# Shaping a minibinder against Delta(5)-3-ketosteroid isomerase

Our target is Delta(5)-3-ketosteroid isomerase from Sphingomonadales.

Target sequence: MTQADQTVNYRATLEAYIRAWATNDKALLLSIFDDGCILEDPVGTPAFSGHDGLSRFWDFAHQDTGRQLTPALEEIRINADQGVMRFVMQVRDEAKKAGMNLSIIEHIAFAPDGRIRHLRAFWDETNVSIPEGLAPLLPDIEDAYQQ

Starting minibinder: EDERRRRFFDFLARLFERFFEILLERIDDGSEGYEEVAVFLFNSRGFDDLDEVLRNIDDDILERLIEFFRNANNPEVRRFYFFLYDFYLRRRRR

Here is the predicted structure of the unmutated complex.
Amino acid sequence: MTQADQTVNYRATLEAYIRAWATNDKALLLSIFDDGCILEDPVGTPAFSGHDGLSRFWDFAHQDTGRQLTPALEEIRINADQGVMRFVMQVRDEAKKAGMNLSIIEHIAFAPDGRIRHLRAFWDETNVSIPEGLAPLLPDIEDAYQQ
Amino acid sequence: EDERRRRFFDFLARLFERFFEILLERIDDGSEGYEEVAVFLFNSRGFDDLDEVLRNIDDDILERLIEFFRNANNPEVRRFYFFLYDFYLRRRRR
């Protein structure tokens, strides 16, 4: 038996992260995060904790509407149990002719089994662009903050 | 706790300001879309939440938005204009 299978899990986890958003697969997303995970997105705002928190973040990102989030992956680097990923999240609401692109860099700390235990997304208003012909797509404030 | 909530709303305020900057650029270029932005903002939020989100918006941006929406014919856009104008007046009573 070889030991190679363990090193593949980290990159596969990040590829699954991208695929979950690209295919609108919430169950896949939840499955690749550790039960005790922490998500800071963006860093500096209140974190989401555990699968319940991650579920709320997912629902917020989709706003319970026809929003589509399509990541365009640019780069993944992995050293030891840490990863850095760079991508553009293309957010679209076709019914409203609205959208935005978010240029995002993420740091990931992995659990030993390859699931994500801590994800920190770095982006702010300077990383937002709106493609020509689209109206701005603003977050729903009522869903944006959980107390 | 209050500090984390404040940081979140500060971030939202910067995000809204960026969106308004883009909106104004599109209006200056003759693009359509300003009505959709106003309808989206208005339908998605209560006025008190918008007060908190907009509290640090640049006065120049706010004044340009007010001027742009002043003559709107769409009833939903006009409600947004009245909100912005009232917000502006309250802010100037410092």
């Amino acid at each position: 038996m070889t030991q190679a299978d363990q090193t593949v899990n980290y990159r596969a986890t990040l590829e699954a992260y991208i695929r979950a958003w690209a295919t609108n697969d919430k169950a896949l997303l939840l499955s690749i995060f550790d039960d005790g995970c922490i998500l800071e997105d963006p860093v500096g705002t209140p974190a989401f904790s555990g699968h319940d928190g991650l579920s709320r973040f997912w629902d917020f990102a989709h706003q319970d509407t026809g929003r589509q989030l399509t990541p365009a992956l640019e780069e993944i680097r992995i050293n030891a149990d840490q990863g850095v990923m760079r991508f553009v999240m293309q957010v679209r609401d076709e019914a409203k002719k609205a959208g935005m692109n978010l240029s995002i860099i993420e740091h990931i700390a992995f659990a030993p089994d390859g699931r994500i235990r801590h994800l920190r997304a770095f982006w702010d208003e300077t990383n937002v662009s709106i493609p020509e012909g689209l109206a701005p797509l603003l977050p729903d404030i009522e869903d944006a903050y959980q107390q | 706790e209050d500090e984390r909530r404040r940081r979140f709303f500060d971030f939202l305020a910067r995000l809204f300001e960026r969106f308004f900057e883009i909106l104004l650029e599109r209006i200056d270029d003759g693009s359509e879309g300003y009505e959709e932005v106003a309808v989206f903002l208005f339908n998605s939020r209560g006025f008190d939440d918008l007060d908190e989100v907009l509290r640090n918006i640049d006065d120049d941006i706010l004044e340009r938005l007010i001027e742009f929406f002043r003559n709107a014919n769409n009833p939903e856009v006009r409600r947004f204009y009245f909100f912005l104008y009232d917000f502006y007046l309250r802010r100037r009573r410092r």

Every complex we look at is a computed model, and every binding outcome is a prediction rather than a measurement.

## The binder's second and third helices

We begin with V37D, in the binder's second helix, and get an equally good predicted binder. Neither version settles convincingly on the target, so we have no contacts to tell us what trading a hydrophobic side chain for an acid does. The starting design remains the current lead.

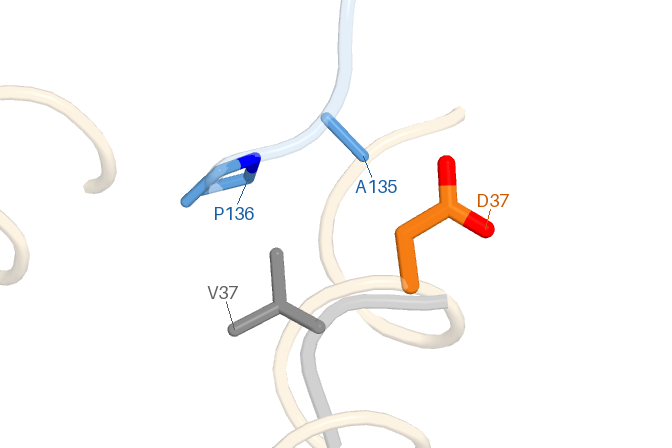
The binder's V37D swap near the target's A135 and P136, with the old side chain gray, the new one orange and target residues blue. Only one of the repeated predictions is pictured each time, with dashes for its possible hydrogen bonds; some don't hold up in repeat predictions, and the text doesn't count them.

Round two is D49G, in the third helix, and it gives a better predicted binder, our new lead. We now have a credible placement, with the glycine just grazing the target's I141. So faint a contact hardly explains the gain. Perhaps what helps is removing a charge from beside a hydrophobic residue.

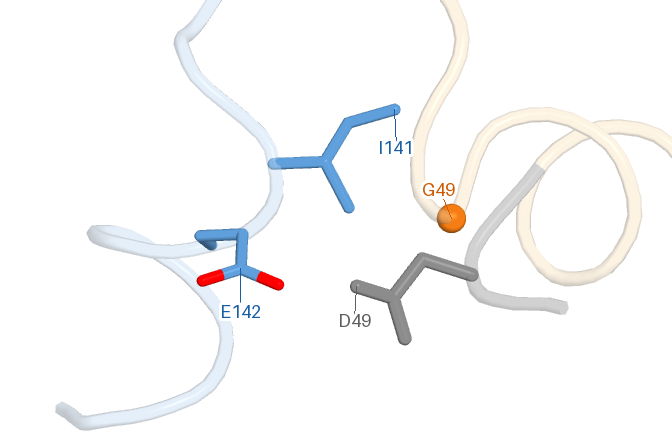
D49G on the binder, beside the target's I141 and E142.

## The first helix and its neighbors

Next comes L12Y, in the first helix. This is a better predicted binder, and it becomes the current lead. The leucine only brushes the target's P139 and A144, whereas the tyrosine lies against F60, P139 and I141. The larger ring plausibly spans a gap that leucine leaves open. The whole binder also shifts: its R5 gains a salt bridge with the target's E142, while its R45 loses one with D140.

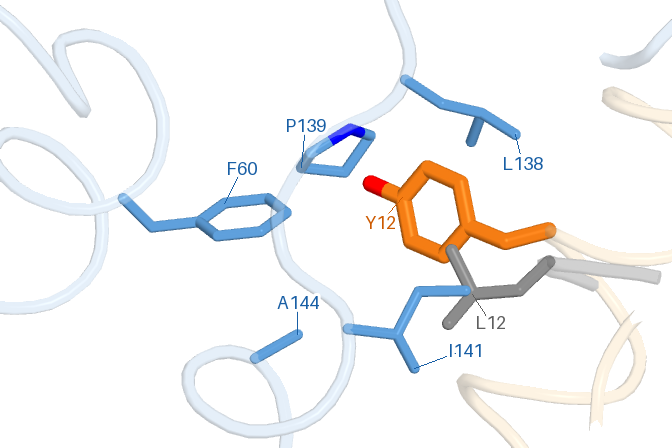
L12Y on the binder, among the target's F60, L138, P139, I141 and A144.

Round four combines F11L in the first helix, F40L in the second and E52N in the third. The result is a far poorer predicted binder, so we keep the lead. The binder shifts, and its position 11 holds on to the target's P42, W123 and D124 but loses T45. Position 40 leaves the target's P136 and L138 and merely skims K96. Position 52 has no lasting contact either way. I suspect the missing aromatic rings, but we cannot divide the blame among these swaps.

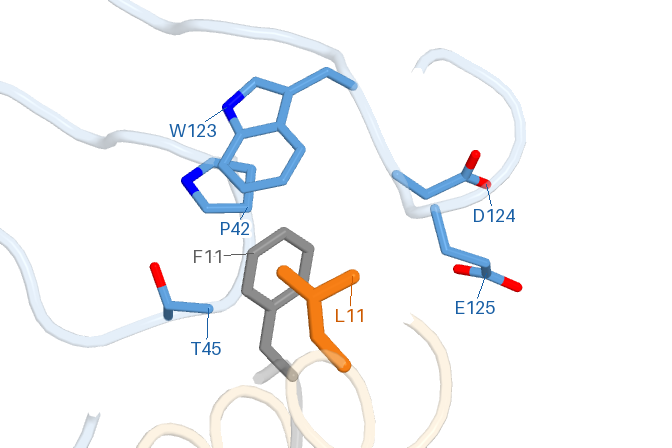
F11L on the binder, with the target's P42, T45, W123, D124 and E125.

With F16Y, in the first helix, we get a poorer predicted binder and again keep the lead. The phenylalanine rests on the target's L138. Tyrosine preserves that contact, reaches I141 and forms a hydrogen bond to the backbone of P139. But although other contacts appear too, the binder's R4, R7 and F8 lose contacts along the target's T45 to A47. Accommodating the hydroxyl may cost more elsewhere than it earns locally.

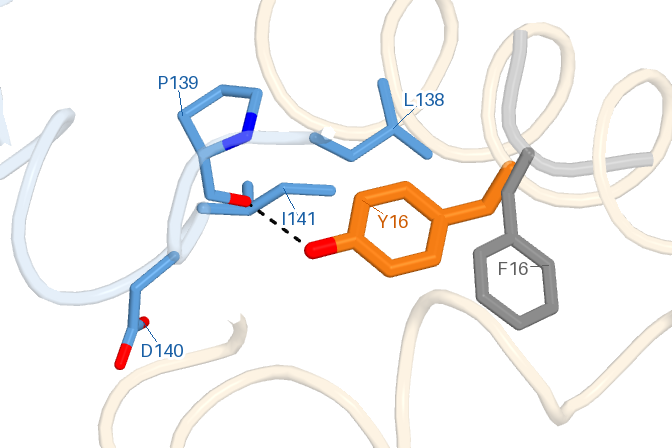
F16Y on the binder, next to the target's L138 through I141.

Round six brings F8Q in the first helix, G46S in a loop and L65I in the fourth helix. Together they make a better predicted binder, and all three go forward. Glutamine keeps phenylalanine's contacts with the target's T45, P46 and Y145, though not F48. The other two positions have no consistent target contact before or after. As the binder repositions, its R5 loses the salt bridge to the target's E142, and its R26 gains hydrogen bonds to the backbone of P131 and L134. That new fit may be the benefit, but no single swap can claim it.

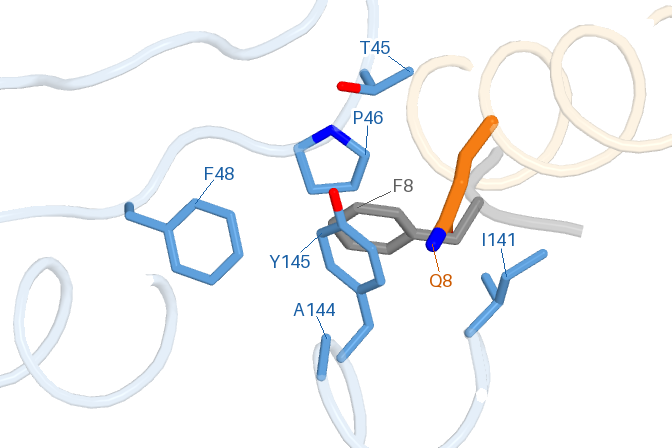
F8Q on the binder, with the target's T45, P46, F48 and Y145.

Now take R5W, R7Q and L15N, all in the first helix. This variant is a much poorer predicted binder, with no reliable placement, and we drop it. In the current lead, R5 scarcely reaches the target, R7 hydrogen-bonds to the backbone of the target's G44, and L15 packs against its E125 and L138. Shortening R7 or putting a polar group at position 15 could each be costly, but this round does not separate them from the tryptophan.

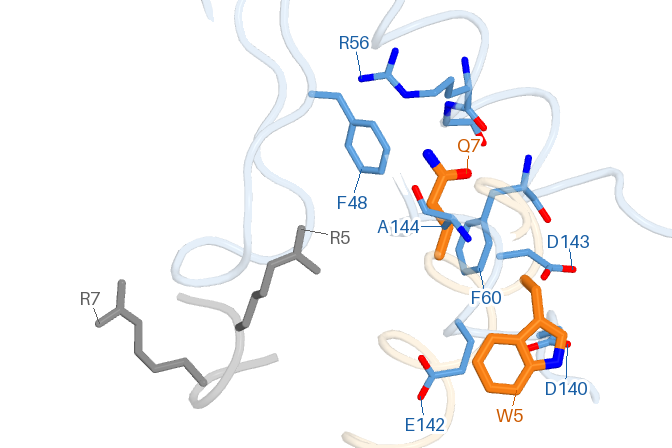
The binder's R7Q and R5W, laid onto the earlier design's pose, with target residues including F48, R56, F57, F60 and E142.

## The second helix and the target's proline-rich loop

L41F, in the second helix, yields a far poorer predicted binder and is set aside. Neither side chain stays in touch with the target, so direct contacts offer no explanation. Elsewhere, the binder's R7, Y12 and S31 lose some packing, while its F19 gains the target's V128. The bulkier ring may disturb how the binder's own helices fit together.

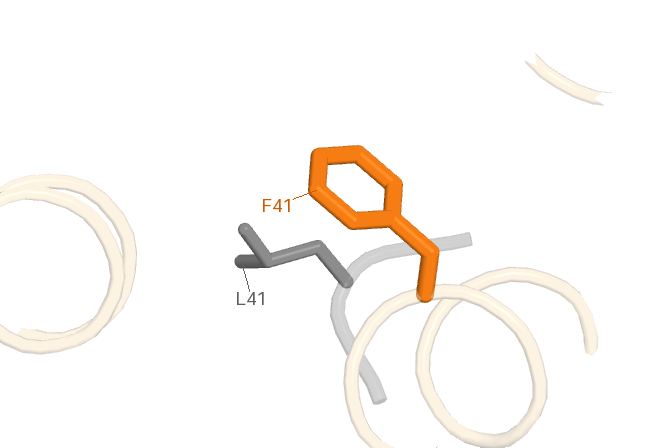
L41F on the binder, with no target residue close enough to be drawn.

One position over, F40T also leaves us with a much poorer predicted binder, and the lead stands. The binder's phenylalanine covers the target's P136 and L138; with threonine, the complex has no dependable arrangement. Aromatic rings sit well against prolines, and a short, partly polar side chain probably cannot replace that surface. This agrees with round four, where leucine lost the same contacts.

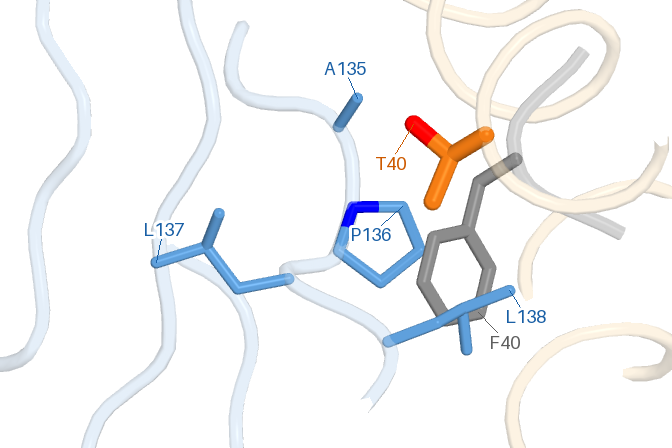
F40T on the binder, facing the target's A135 through L138.

## Along the first helix, and across to the second

Round ten is F19S, and the design becomes a far poorer predicted binder, so it goes no further. From the first helix, F19 also presses on the target's P136. Serine removes nearly all of that hydrophobic bulk, and the binder's placement becomes uncertain. The proline seems to need a substantial partner here too.

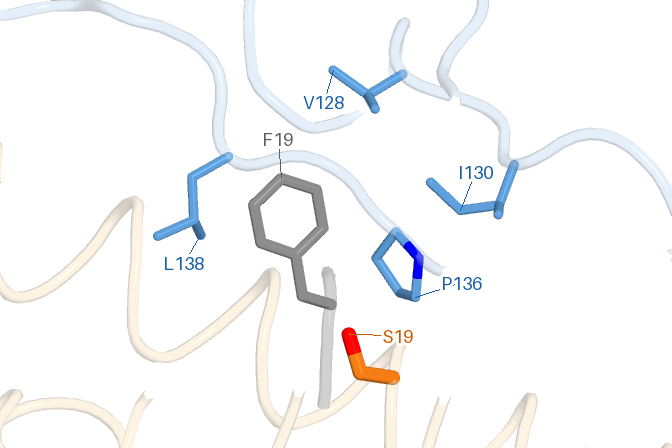
F19S on the binder, near the target's V128, I130, P136 and L138.

What about Q8M? It is neither a better nor a poorer predicted binder, so glutamine stays. Methionine keeps the contacts with the target's T45, P46 and Y145, extends to F60 and I141, and adds a hydrogen bond from its own backbone to Y145. Notice that the extra contacts bring no clear advantage. This position appears to accept a flexible side chain, polar or not.

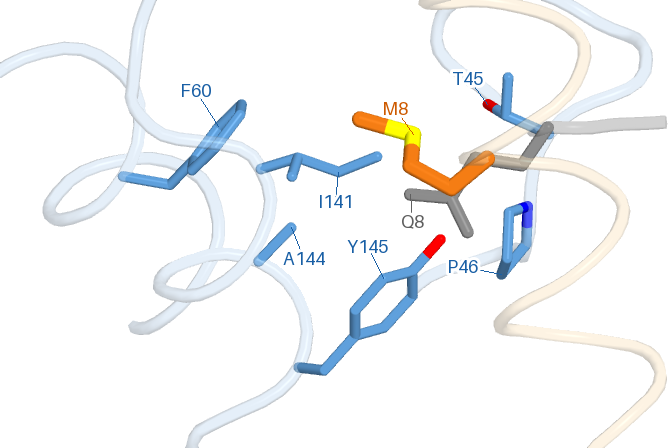
Q8M on the binder, among the target's T45, P46, F60, I141 and Y145.

We return to position 19 with F19L, which is a much poorer predicted binder than the current lead and is not kept. Where phenylalanine meets the target's P136, leucine leaves us without a trustworthy complex, just as serine does. Being hydrophobic is apparently not enough; the ring's size or flat face is likely what matters.

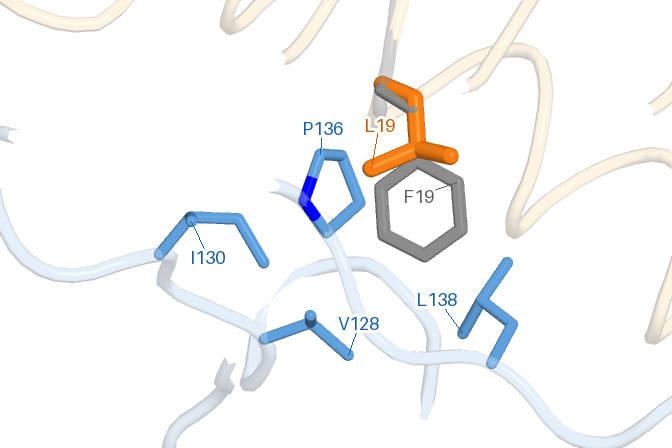
F19L on the binder, with the target's V128, I130, P136 and L138.

In the second helix, E36F makes a far poorer predicted binder, and we retain the glutamate. That glutamate forms a salt bridge with the target's K97 and packs on A135. Phenylalanine lies along the target's G133, L134 and A135 but cannot pair with the lysine, and the binder's R7 also loses its packing on G44. The charge pair seems to be worth more than the added hydrophobic contact.

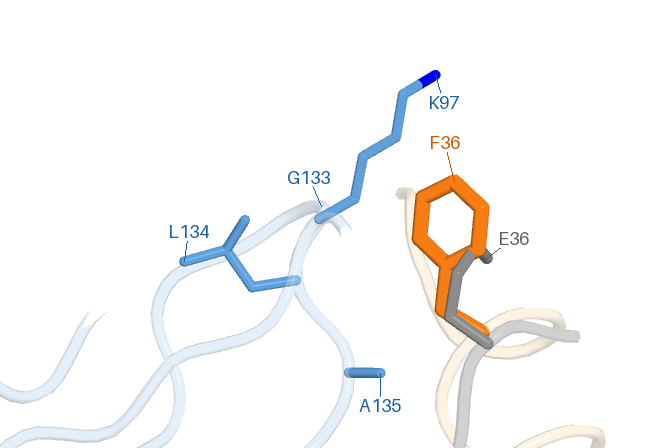
E36F on the binder, beside the target's K97, G133, L134 and A135.

## The charged side chains of the first helix

R4K produces a poorer predicted binder, so the lead is unchanged. The binder's arginine makes a salt bridge with the target's E40, hydrogen-bonds to the backbone of T45, and packs on T45 and P46. Lysine keeps only the P46 contact, and the binder's R26 loses its hydrogen bonds as well. The charge is the same, which suggests that arginine's reach and its broad, hydrogen-bonding tip are what suit this spot.

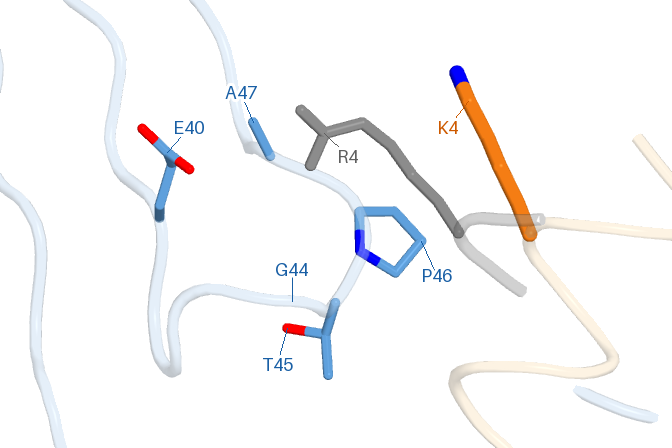
R4K on the binder, with the target's E40 and G44 through A47.

Further along, R14H gives us a far poorer predicted binder, which we discard. The arginine lies against the target's E125, and with histidine the model no longer places the binder with confidence. Histidine is shorter and mostly uncharged, so it is probably a weak substitute beside that acid.

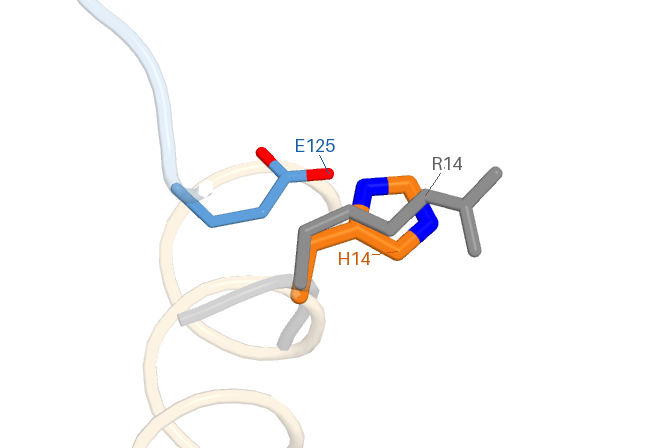
R14H on the binder, next to the target's E125.

Round sixteen joins R4E to V37Q and S44Q, both in the second helix. The combination is a much poorer predicted binder, without a settled position, and the lead holds. R4E puts a negative charge where the binder had paired with the target's E40. V37Q puts a polar group where valine now packs on the target's P136, while the binder's S44 has no regular contact to lose. Repulsion at position 4 would fit what lysine showed us about that site, but its share is unknown.

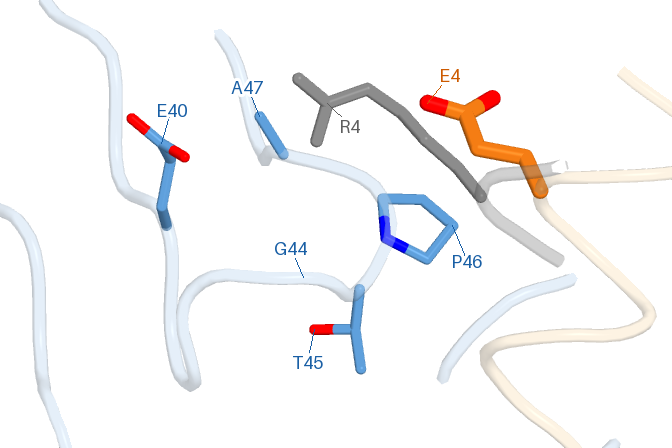
R4E on the binder, facing the target's E40 and G44 through A47.

Then we try R18K, and it is a better predicted binder that takes over as the current lead. Arginine simply packs on the target's E125. Lysine does that too, and it also hydrogen-bonds to the backbone of E125 and V128, although the binder's E32 loses a backbone hydrogen bond to the target's E132. Lysine's compact tip may fit among this loop's backbone carbonyls more easily. Compare position 4: the same substitution goes opposite ways at different sites.

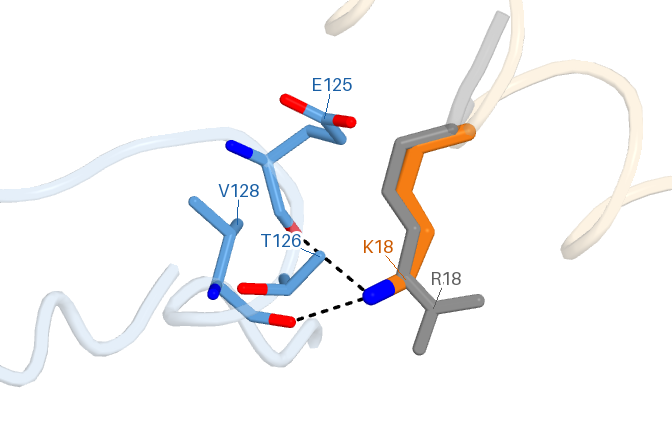
R18K on the binder, with the target's E125, T126 and V128.

## The whole interface

That design is our overall best, carrying F8Q, L12Y, R18K, G46S, D49G and L65I. It is a far better predicted binder than the start, and its interface is modeled with confidence.

Final minibinder: EDERRRRQFDFYARLFEKFFEILLERIDDGSEGYEEVAVFLFNSRSFDGLDEVLRNIDDDILERIIEFFRNANNPEVRRFYFFLYDFYLRRRRR

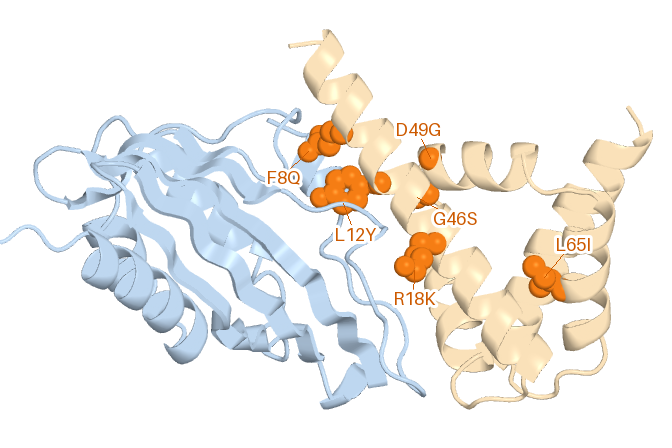
The whole final complex, with the target pale blue, the binder pale orange and the side chains that differ from the start as orange spheres.

So what does this target want? The predictions favor a hydrophobic center supplied by the binder's first two helices. Phenylalanines at 19 and 40 cover the target's P136 and L138, supported by the binder's L15, F16 and V37. The binder's Y12 meets the target's I141, and its F11 rests on P42 and W123, though position 11 is never changed alone.

Around that center, they favor specific polar partners: arginine at 4 for the target's E40 and T45 backbone, arginine at 14 for its E125, lysine at 18 for the backbone of E125 and V128, and glutamate at 36 for its K97. The binder's R7 and R26 add hydrogen bonds to target loops. Position 8 takes glutamine or methionine about equally well, and glycine is preferred to aspartate at 49.

The predictions argue against shrinking the rings at 19 and 40, adding a hydroxyl at 16, replacing the charged partners at 4, 14 and 36, or putting phenylalanine at 41, even though that position makes no steady contact with the target.